# Substitutions in an antibody Fv against ribosomal protein L27

The target was the 60S ribosomal protein L27 from Nematocida.

Target sequence: MLFDKETVVILSKGKYAGCKGVIVEEIKKGDKFEYVTIVGLAKAPVPVTENMTDRQKKRRESVKCFVKKMNIRHLMSTKYKMENVFDKMQIVDTTDMSEKVCLVKEAEKLFKAAYANNPAHWVFKKQVV

Starting Fv, with heavy (HC) and light (LC) chains each numbered sequentially: VH: QVQLQESGPGLVKPSQTLSLTCTVSAYSISRLRQENWIRQHPGKGLEWIGYINYNGRTYYNPSLKSRVTISRDTSKNQFSLKLSSVTAADTAVYYCARLHILRDADSWGQGTTLTVSS VL: DIQMTQSPSSLSASVGDRVTITCRASQNILFYLAWYQQKPGKVPKPLIYSATDLQSGVPSRFSGSGSGTDFTLTISSLQPEDVATYFCHQYYGNPQTFGAGTKLELK

Co-folded model of the target and the binder:
């Protein structure tokens, strides 16, 4: 399937248009609208060097994420997968902002750990139009 | 504040089934990530028994899996532990706990002592 | 199963001392590690989650560090009320497991 769990996608609409994301919850069968849940990178980590200050290193290594439920018509699928990064993350389907903040913080830690393990992964590369 | 309260017998005979219930207040358990059972043997460390997550799936400690059932009743905002064929080795304080990996969501009940005695 | 090796098993320190307690996981658990404080006859009290994040209401003298396999709980300046047993807890893999504990006492 083009929009299976762990597929890397590019958002084509909304605040985060152009950002990359990973599908963490697939389309529920029987739903009227074809929605998936995405963990996305609003800001990807950037490599650091030994001669940077601690402030520079912290800023460049920082990750900013979002979690959104999106219609698949607003996504571009890619051939890339990001496996075994978000498998421990339990998605709670809620409108509660405090739960969403918690999911975003967990996602940021997971992306940062994934970057440390494989900084060359396509999801971290700058998107070329 | 989320509060958890264990209820159940304090004394159970060998070979019987232990049944404990945890009542959760303030928030719906359908919104919590993990509803855990944990026990602590006298003078020893903590042992994770298992959890039930928000979608009803269960995960058990393999050492107890053949004897353990965790279930929930979302209408009563309760989740329960059944441990079959108990022995003296099951004597412990049993805790229910909500674990949330990122925030003040971690809450533990007061614990309930189970003694298995002939 | 992921084993958590906690050290030391017991520790004596004076008020004001810097105290360090360690846990080592038998495999990479990323940041899925918590620290708990337990006083005799009381329930475990959460201190640290996600290896480094302080629980709300916990004094700032407590801090956590590490990732992967090696983790440290630090008390920057020991207070009398910090006398307790401390446990680490991994929740990366099932079964979830705890360290054997570190009993902290005053000299």
């Amino acid at each position: 399937m083009l929009f299976d769990k762990e597929t890397v996608v590019i958002l084509s609409k909304g605040k985060y248009a152009g950002c990359k994301g990973v599908i963490v919850e697939e389309i529920k069968k029987g739903d009227k609208f074809e929605y998936v849940t995405i963990v996305g990178l609003a800001k990807a980590p950037v490599p650091v060097t030994e001669n940077m200050t601690d402030r520079q290193k912290k800023r460049r290594e920082s990750v900013k994420c979002f979690v959104k439920k999106m219609n698949i018509r607003h996504l571009m699928s890619t051939k890339y997968k990001m496996e075994n990064v978000f498998d421990k993350m339990q998605i709670v389907d809620t409108t509660d902002m405090s739960e969403k903040v918690c999911l975003v913080k967990e996602a940021e830690k997971l992306f940062k750990a994934a970057y440390a393990n494989n900084p060359a992964h396509w999801v971290f590369k700058k998107q070329v139009v | 504040q989320v509060q958890l309260q264990e209820s159940g017998p304090g004394l159970v005979k060998p070979s019987q089934t232990l049944s404990l219930t945890c009542t959760v207040s303030a928030y719906s358990i359908s919104r919590l990530r993990q509803e855990n059972w944990i026990r602590q043997h006298p003078g020893k460390g903590l042992e994770w028994i298992g959890y039930i997550n928000y979608n009803g799936r269960t995960y058990y400690n393999p050492s107890l899996k053949s004897r353990v059932t965790i279930s929930r009743d979302t209408s009563k905002n309760q989740f329960s532990l059944k441990l079959s064929s108990v022995t003296a080795a099951d004597t412990a304080v049993y805790y229910c706990a909500r674990l949330h990996i990122l925030r003040d969501a971690d809450s533990w009940g007061q614990g309930t002592t189970l003694t298995v005695s002939s | 199963d992921i084993q958590m090796t906690q050290s030391p098993s017991s520790l004596s320190a004076s008020v004001g001392d810097r105290v360090t307690i360690t846990c080592r996981a038998s495999q990479n658990i990323l940041f899925y590690l918590a620290w708990y404080q337990q006083k005799p006859g009381k329930v475990p009290k959460p201190l640290i989650y996600s290896a480094t994040d302080l629980q709300s209401g916990v004094p700032s003298r407590f801090s956590g560090s590490g990732s992967g396999t090696d983790f440290t709980l630090t008390i920057s300046s020991l207070q009398p009320e910090d006398v307790a047993t401390y446990f680490c807890h991994q929740y990366y893999g099932n079964p979830q497991t705890f360290g054997a504990g570190t009993k902290l006492e005053l000299k």

The structures and binding effects described here, however plausible, were computed rather than measured.

## LC Phe31 to His and LC Tyr32 to Ile

In the case of LC Phe31 to His with LC Tyr32 to Ile, predicted binding suffered greatly relative to the starting design. In the original CDR-L1, Phe31 lay against target Lys109 and Leu110, while Tyr32 hydrogen-bonded to target Glu106 and touched Leu110. The variant could not be placed reliably, and the two effects could not be separated.

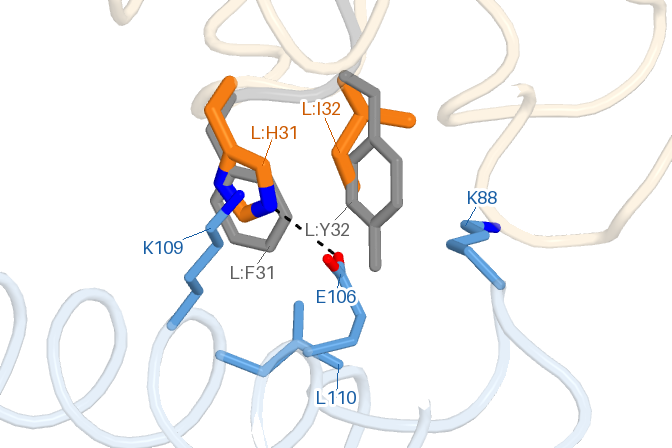
LC Phe31 to His and Tyr32 to Ile (old side chains gray, new orange), with target Lys88, Glu106, Lys109 and Leu110 (blue). These views use one predicted model apiece and draw its polar contacts as dashes; some don't hold up in repeat predictions, and the text doesn't count them.

## HC Asn53 to Thr and LC Asp53 to Tyr

When it came to HC Asn53 to Thr with LC Asp53 to Tyr, modelled binding got much worse. HC Asn53 in CDR-H2 had only grazed target Gln90, whereas LC Asp53 in CDR-L2 had formed a salt bridge with target Lys109. No dependable pose emerged. Losing the charge pair seemed the likelier cause, although neither substitution was tested alone.

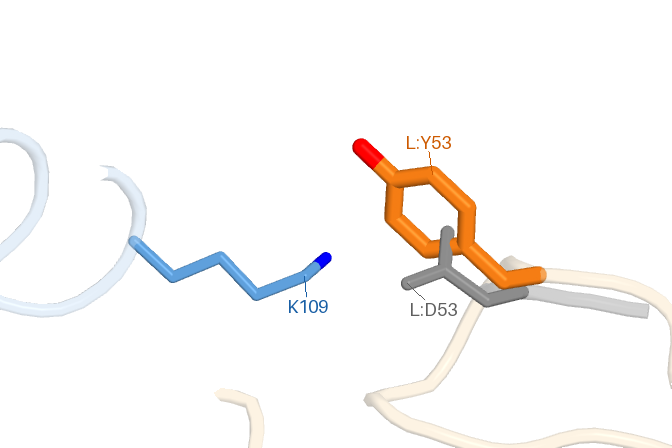
LC Asp53 to Tyr, overlaid on the earlier pose, with target Lys109.

## HC Ile101 to Lys

Under HC Ile101 to Lys, predicted affinity went up. This CDR-H3 isoleucine had rested against target Glu106. The lysine held no steady contact, although neighbouring HC His100 gained packing against target Glu99. A positive charge may have suited this acidic stretch of helix, but the contacts did not clearly explain the gain. The substitution was carried forward.

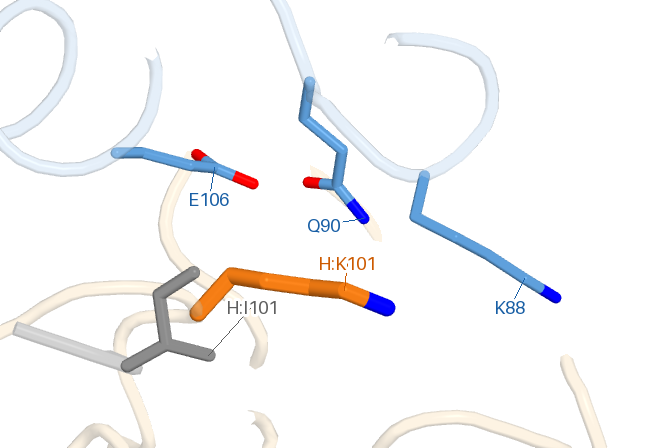
HC Ile101 to Lys, with target Lys88, Gln90 and Glu106.

## HC Leu102 to Met

With HC Leu102 to Met engineered in, the Fv was predicted to be a tighter partner than the best design so far. The CDR-H3 leucine had touched target Glu106, while methionine lay along target Cys102, Lys105, Glu106 and Lys109. Its longer, unbranched side chain probably followed the helix surface better.

Nearby, HC Lys101 gained a salt bridge with target Glu106 and a hydrogen bond to the backbone of target Lys88, and HC Arg103 gained a hydrogen bond to target Ser98. Met102 was kept alongside Lys101.

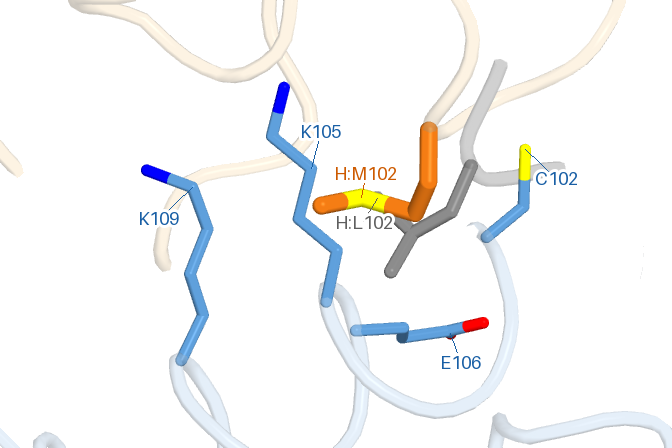
HC Leu102 to Met, with target Cys102, Lys105, Glu106 and Lys109.

## HC Tyr27 to Phe and LC Tyr49 to Ile

In a word, the prediction for HC Tyr27 to Phe with LC Tyr49 to Ile was worse. HC Tyr27 in CDR-H1 had brushed target Glu99, and the framework residue LC Tyr49 had hydrogen-bonded to target Lys105. Neither replacement made a lasting contact. Salt bridges from HC Lys101 to target Glu106 and from LC Asp53 to target Lys105 also disappeared. The Tyr49 hydroxyl may have helped organize this polar network, but its role was not isolated.

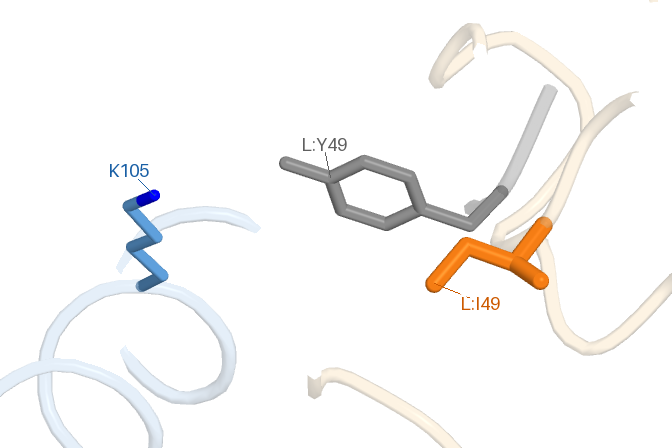
LC Tyr49 to Ile, with target Lys105.

## LC Phe31 to Leu

As for LC Phe31 to Leu, computed binding suffered severely. The ring had covered target Lys109 and Leu110, and the leucine variant had no trustworthy pose. Since leucine is also nonpolar, hydrophobicity alone appeared insufficient at this CDR-L1 position.

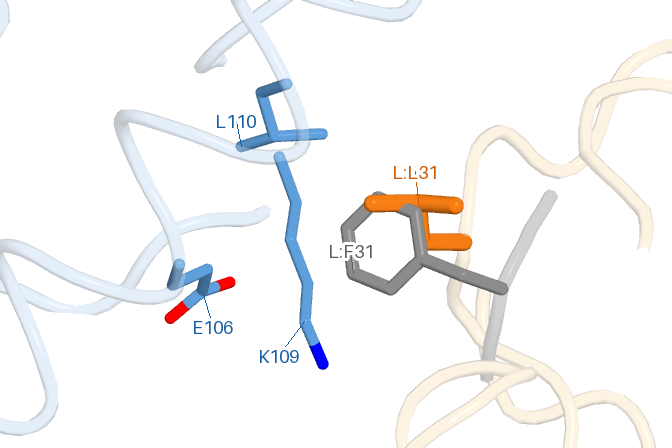
LC Phe31 to Leu, with target Glu106, Lys109 and Leu110.

## HC Tyr54 to Met and LC Phe31 to Gln

When HC Tyr54 to Met was paired with LC Phe31 to Gln, predicted binding got far worse. Tyr54 in CDR-H2 had leaned on target Val92, and Phe31 on target Lys109 and Leu110. Without these rings, the complex could not be modelled with confidence. Either loss of nonpolar packing could have contributed.

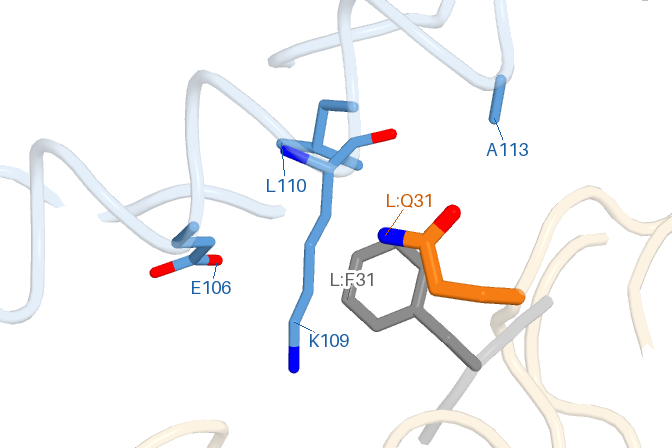
LC Phe31 to Gln, with target Glu106, Lys109, Leu110 and Ala113.

## HC Leu32 to Arg and LC Tyr32 to Phe

Under HC Leu32 to Arg and LC Tyr32 to Phe, expected affinity went down sharply. HC Leu32 in CDR-H1 had contacted target Val92 and Glu99. LC Tyr32 had packed against target Lys88 and Glu106, hydrogen-bonding to the latter. The design, whose placement was uncertain, introduced a bulky charge at a partly nonpolar site and removed a hydroxyl, and either change might have been responsible.

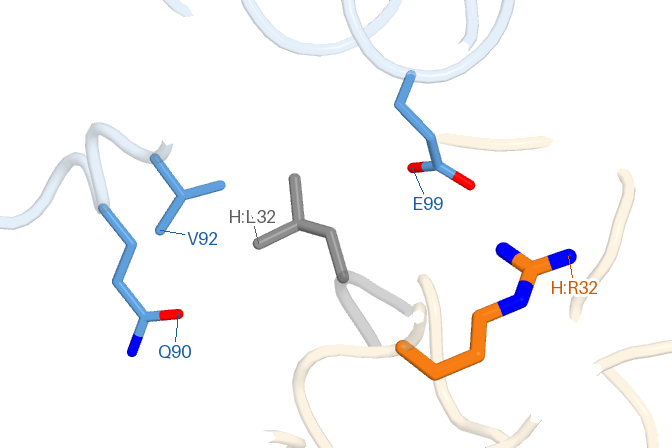
HC Leu32 to Arg, overlaid on the earlier pose, with target Gln90, Val92 and Glu99.

## LC Phe31 to Tyr

Once LC Phe31 to Tyr was introduced, the Fv was modelled as a much looser partner. The ring that had met target Lys109 and Leu110 gained only a hydroxyl, yet no reliable pose remained. The site may have lacked room or a bonding partner for that group, though the contacts could not establish this.

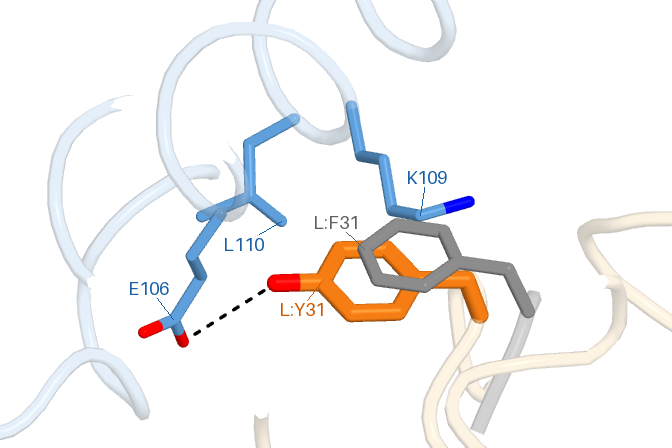
LC Phe31 to Tyr, with target Glu106, Lys109 and Leu110.

## LC Tyr32 to His

Summed up briefly, LC Tyr32 to His was far worse for predicted binding. Tyrosine had combined packing against target Lys88 and Glu106 with a hydrogen bond to that glutamate, and the variant found no convincing placement. Histidine can also donate a hydrogen bond, but its shorter reach probably could not reproduce this geometry.

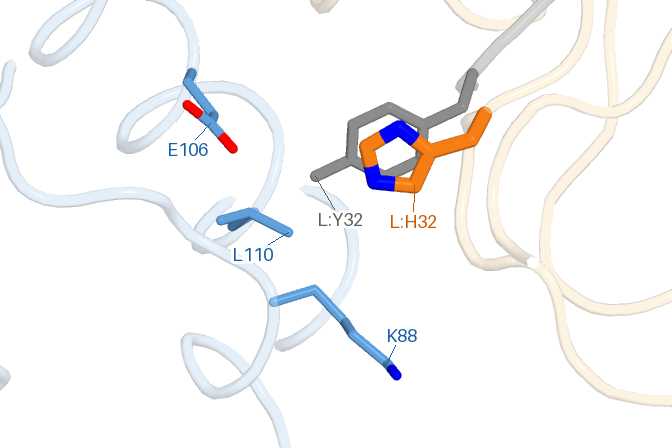
LC Tyr32 to His, with target Lys88, Glu106 and Leu110.

## HC Leu32 to Pro

On the matter of HC Leu32 to Pro, predicted binding was essentially unaffected. Proline met target Val92 and Glu99 as leucine had, suggesting that another nonpolar side chain could serve here despite a more constrained backbone. The best design so far retained its leucine.

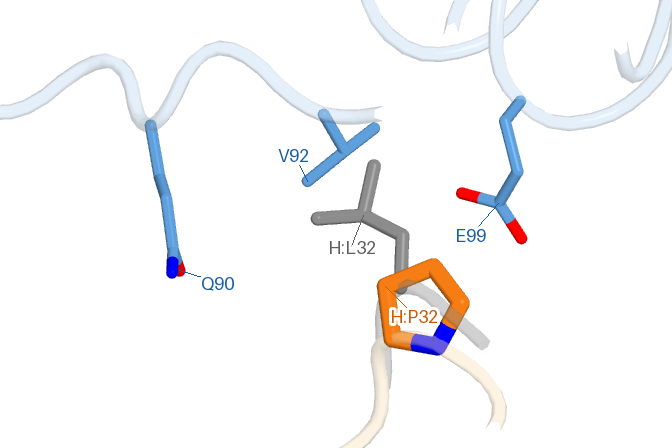
HC Leu32 to Pro, with target Gln90, Val92 and Glu99.

## LC Tyr32 to Arg

When it came to LC Tyr32 to Arg, computed binding got much worse. A salt bridge with target Glu106 replaced the tyrosine's hydrogen bond and its packing against target Lys88 and Glu106, and the Fv adopted a different pose. A complementary charge apparently could not make up for the fit of the phenol ring.

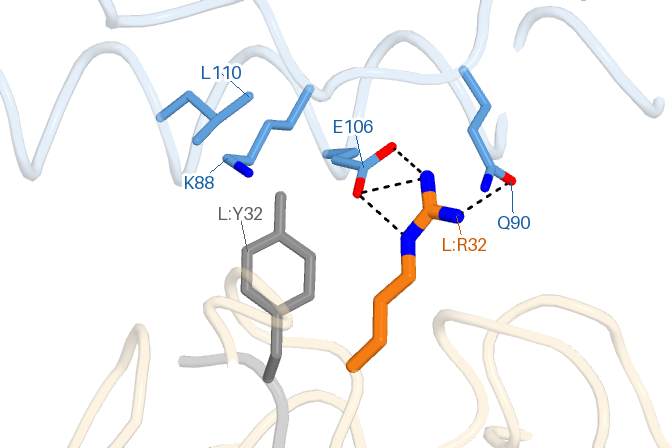
LC Tyr32 to Arg, with target Lys88, Gln90, Glu106 and Leu110.

## LC Phe31 to Gln

Under LC Phe31 to Gln alone, modelled affinity fell steeply. A flexible polar amide was presumably a poor replacement for a ring lying on target Leu110 and the hydrocarbon stem of Lys109, and the pose was unresolved. This substitution was thus damaging even without the earlier HC Tyr54 to Met, whose own effect remained unknown.

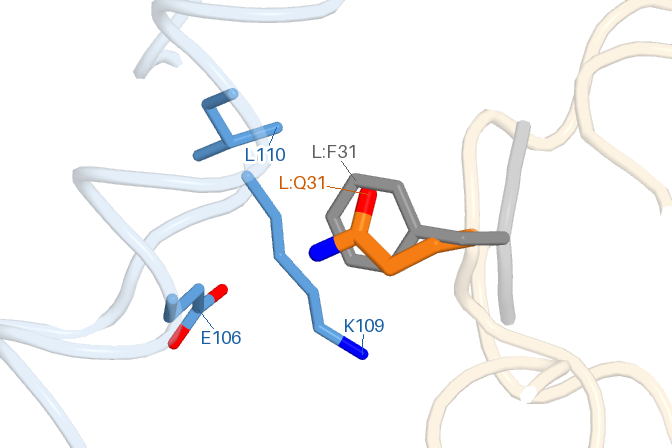
LC Phe31 to Gln, with target Glu106, Lys109 and Leu110.

## LC Tyr32 to Phe

With only LC Tyr32 to Phe engineered in, the Fv was expected to be a far looser partner. Phenylalanine preserved the ring but lacked the hydroxyl that had bonded to target Glu106, and no dependable complex resulted. This pointed to that hydrogen bond as an anchor. It also meant that the earlier paired loss could not be assigned to HC Leu32 to Arg.

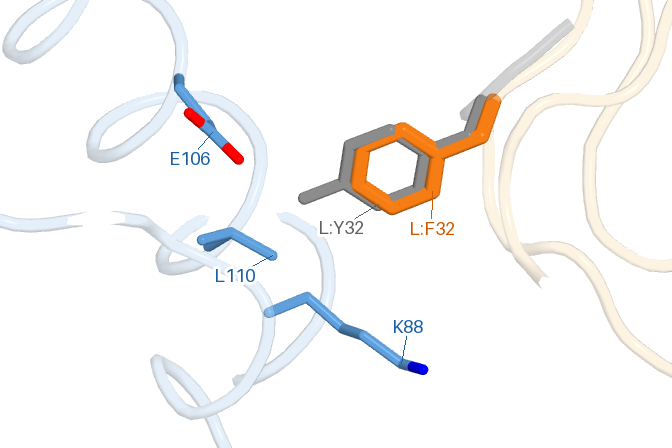
LC Tyr32 to Phe, overlaid on the earlier pose, with target Lys88, Glu106 and Leu110.

## LC Tyr32 to Leu

In short, the prediction for LC Tyr32 to Leu was much worse. Leucine offered neither the flat ring that had met target Lys88 and Glu106 nor a donor for the glutamate, and the Fv could not be positioned with confidence. Together, the replacements suggested that this site needed both the shape and the hydroxyl of tyrosine.

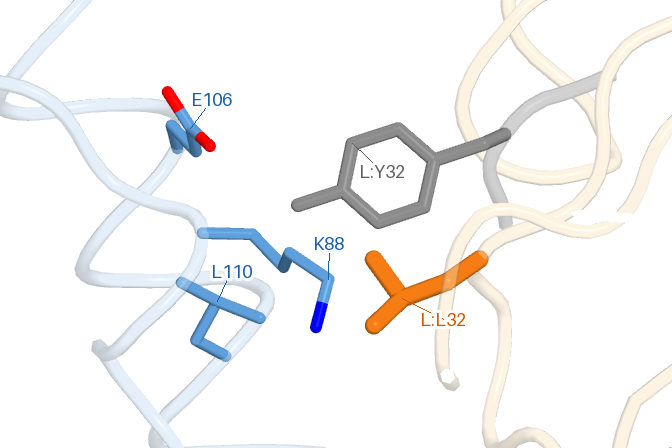
LC Tyr32 to Leu, with target Lys88, Glu106 and Leu110.

## HC His100 to Tyr and LC Asn94 to Asp

In the case of HC His100 to Tyr with LC Asn94 to Asp, predicted binding improved. His100 in CDR-H3 had hydrogen-bonded to target Glu99 and touched Cys102, whereas tyrosine made no persistent contact. Neither asparagine nor aspartate at LC 94, in CDR-L3, steadily engaged the target.

The new contacts arose in CDR-H1, where HC Arg31 hydrogen-bonded to the backbone of target Asp93 and HC Leu32 reached target Cys102. The benefit may therefore have come from an indirect adjustment of the loops. Neither substitution could be credited alone, and both were kept.

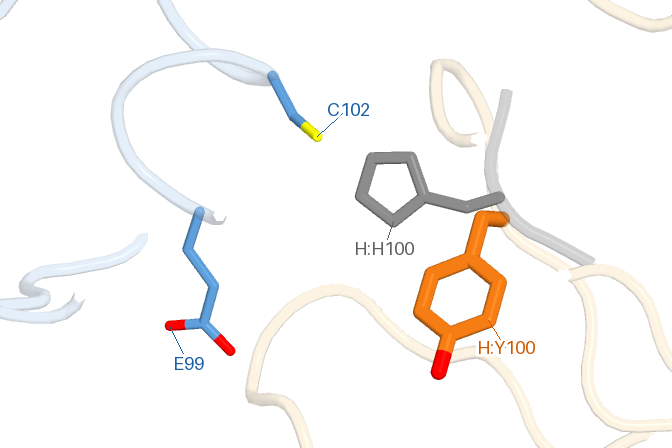
HC His100 to Tyr, with target Glu99 and Cys102.

## The final design and the target's preferences

The best design overall combined HC His100 to Tyr, HC Ile101 to Lys, HC Leu102 to Met and LC Asn94 to Asp. It was predicted to bind far better than the starting Fv, and its interface was modelled with confidence.

Final sequence: VH: QVQLQESGPGLVKPSQTLSLTCTVSAYSISRLRQENWIRQHPGKGLEWIGYINYNGRTYYNPSLKSRVTISRDTSKNQFSLKLSSVTAADTAVYYCARLYKMRDADSWGQGTTLTVSS VL: DIQMTQSPSSLSASVGDRVTITCRASQNILFYLAWYQQKPGKVPKPLIYSATDLQSGVPSRFSGSGSGTDFTLTISSLQPEDVATYFCHQYYGDPQTFGAGTKLELK

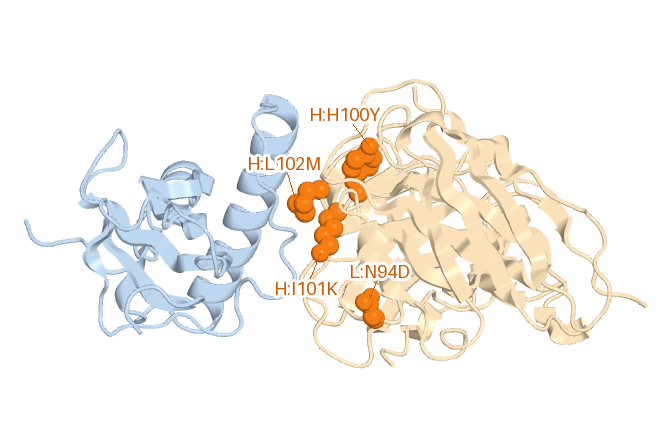
The final complex, with the target pale blue, the binder pale orange and the side chains that differ from the start as orange spheres.

The predictions favored a binder that covered the target helix from Glu99 to Leu110 and reached the adjacent loop. On the light chain, this meant Phe31 against target Lys109 and Leu110, and Tyr32 donating a hydrogen bond to target Glu106. Target Lys105 and Lys109 were met by polar and acidic partners, LC Tyr49, Ser50 and Asp53, although their individual contributions were not isolated.

On the heavy chain, the predictions preferred a flexible methionine at 102 along the helix and a lysine at 101, which in the final model bonded to the backbone of target Lys88. HC Ser30 and Arg31 supplied hydrogen bonds to target Glu99, while HC Leu32 and Tyr54 packed around target Val92. Proline was also tolerated at HC 32.

The clearest changes to avoid were at LC 31 and LC 32, where every replacement tried greatly weakened predicted binding, even the addition or removal of a single hydroxyl. Removing the light-chain partners of target Lys105 and Lys109 also appeared unfavorable, though that evidence came only from paired substitutions.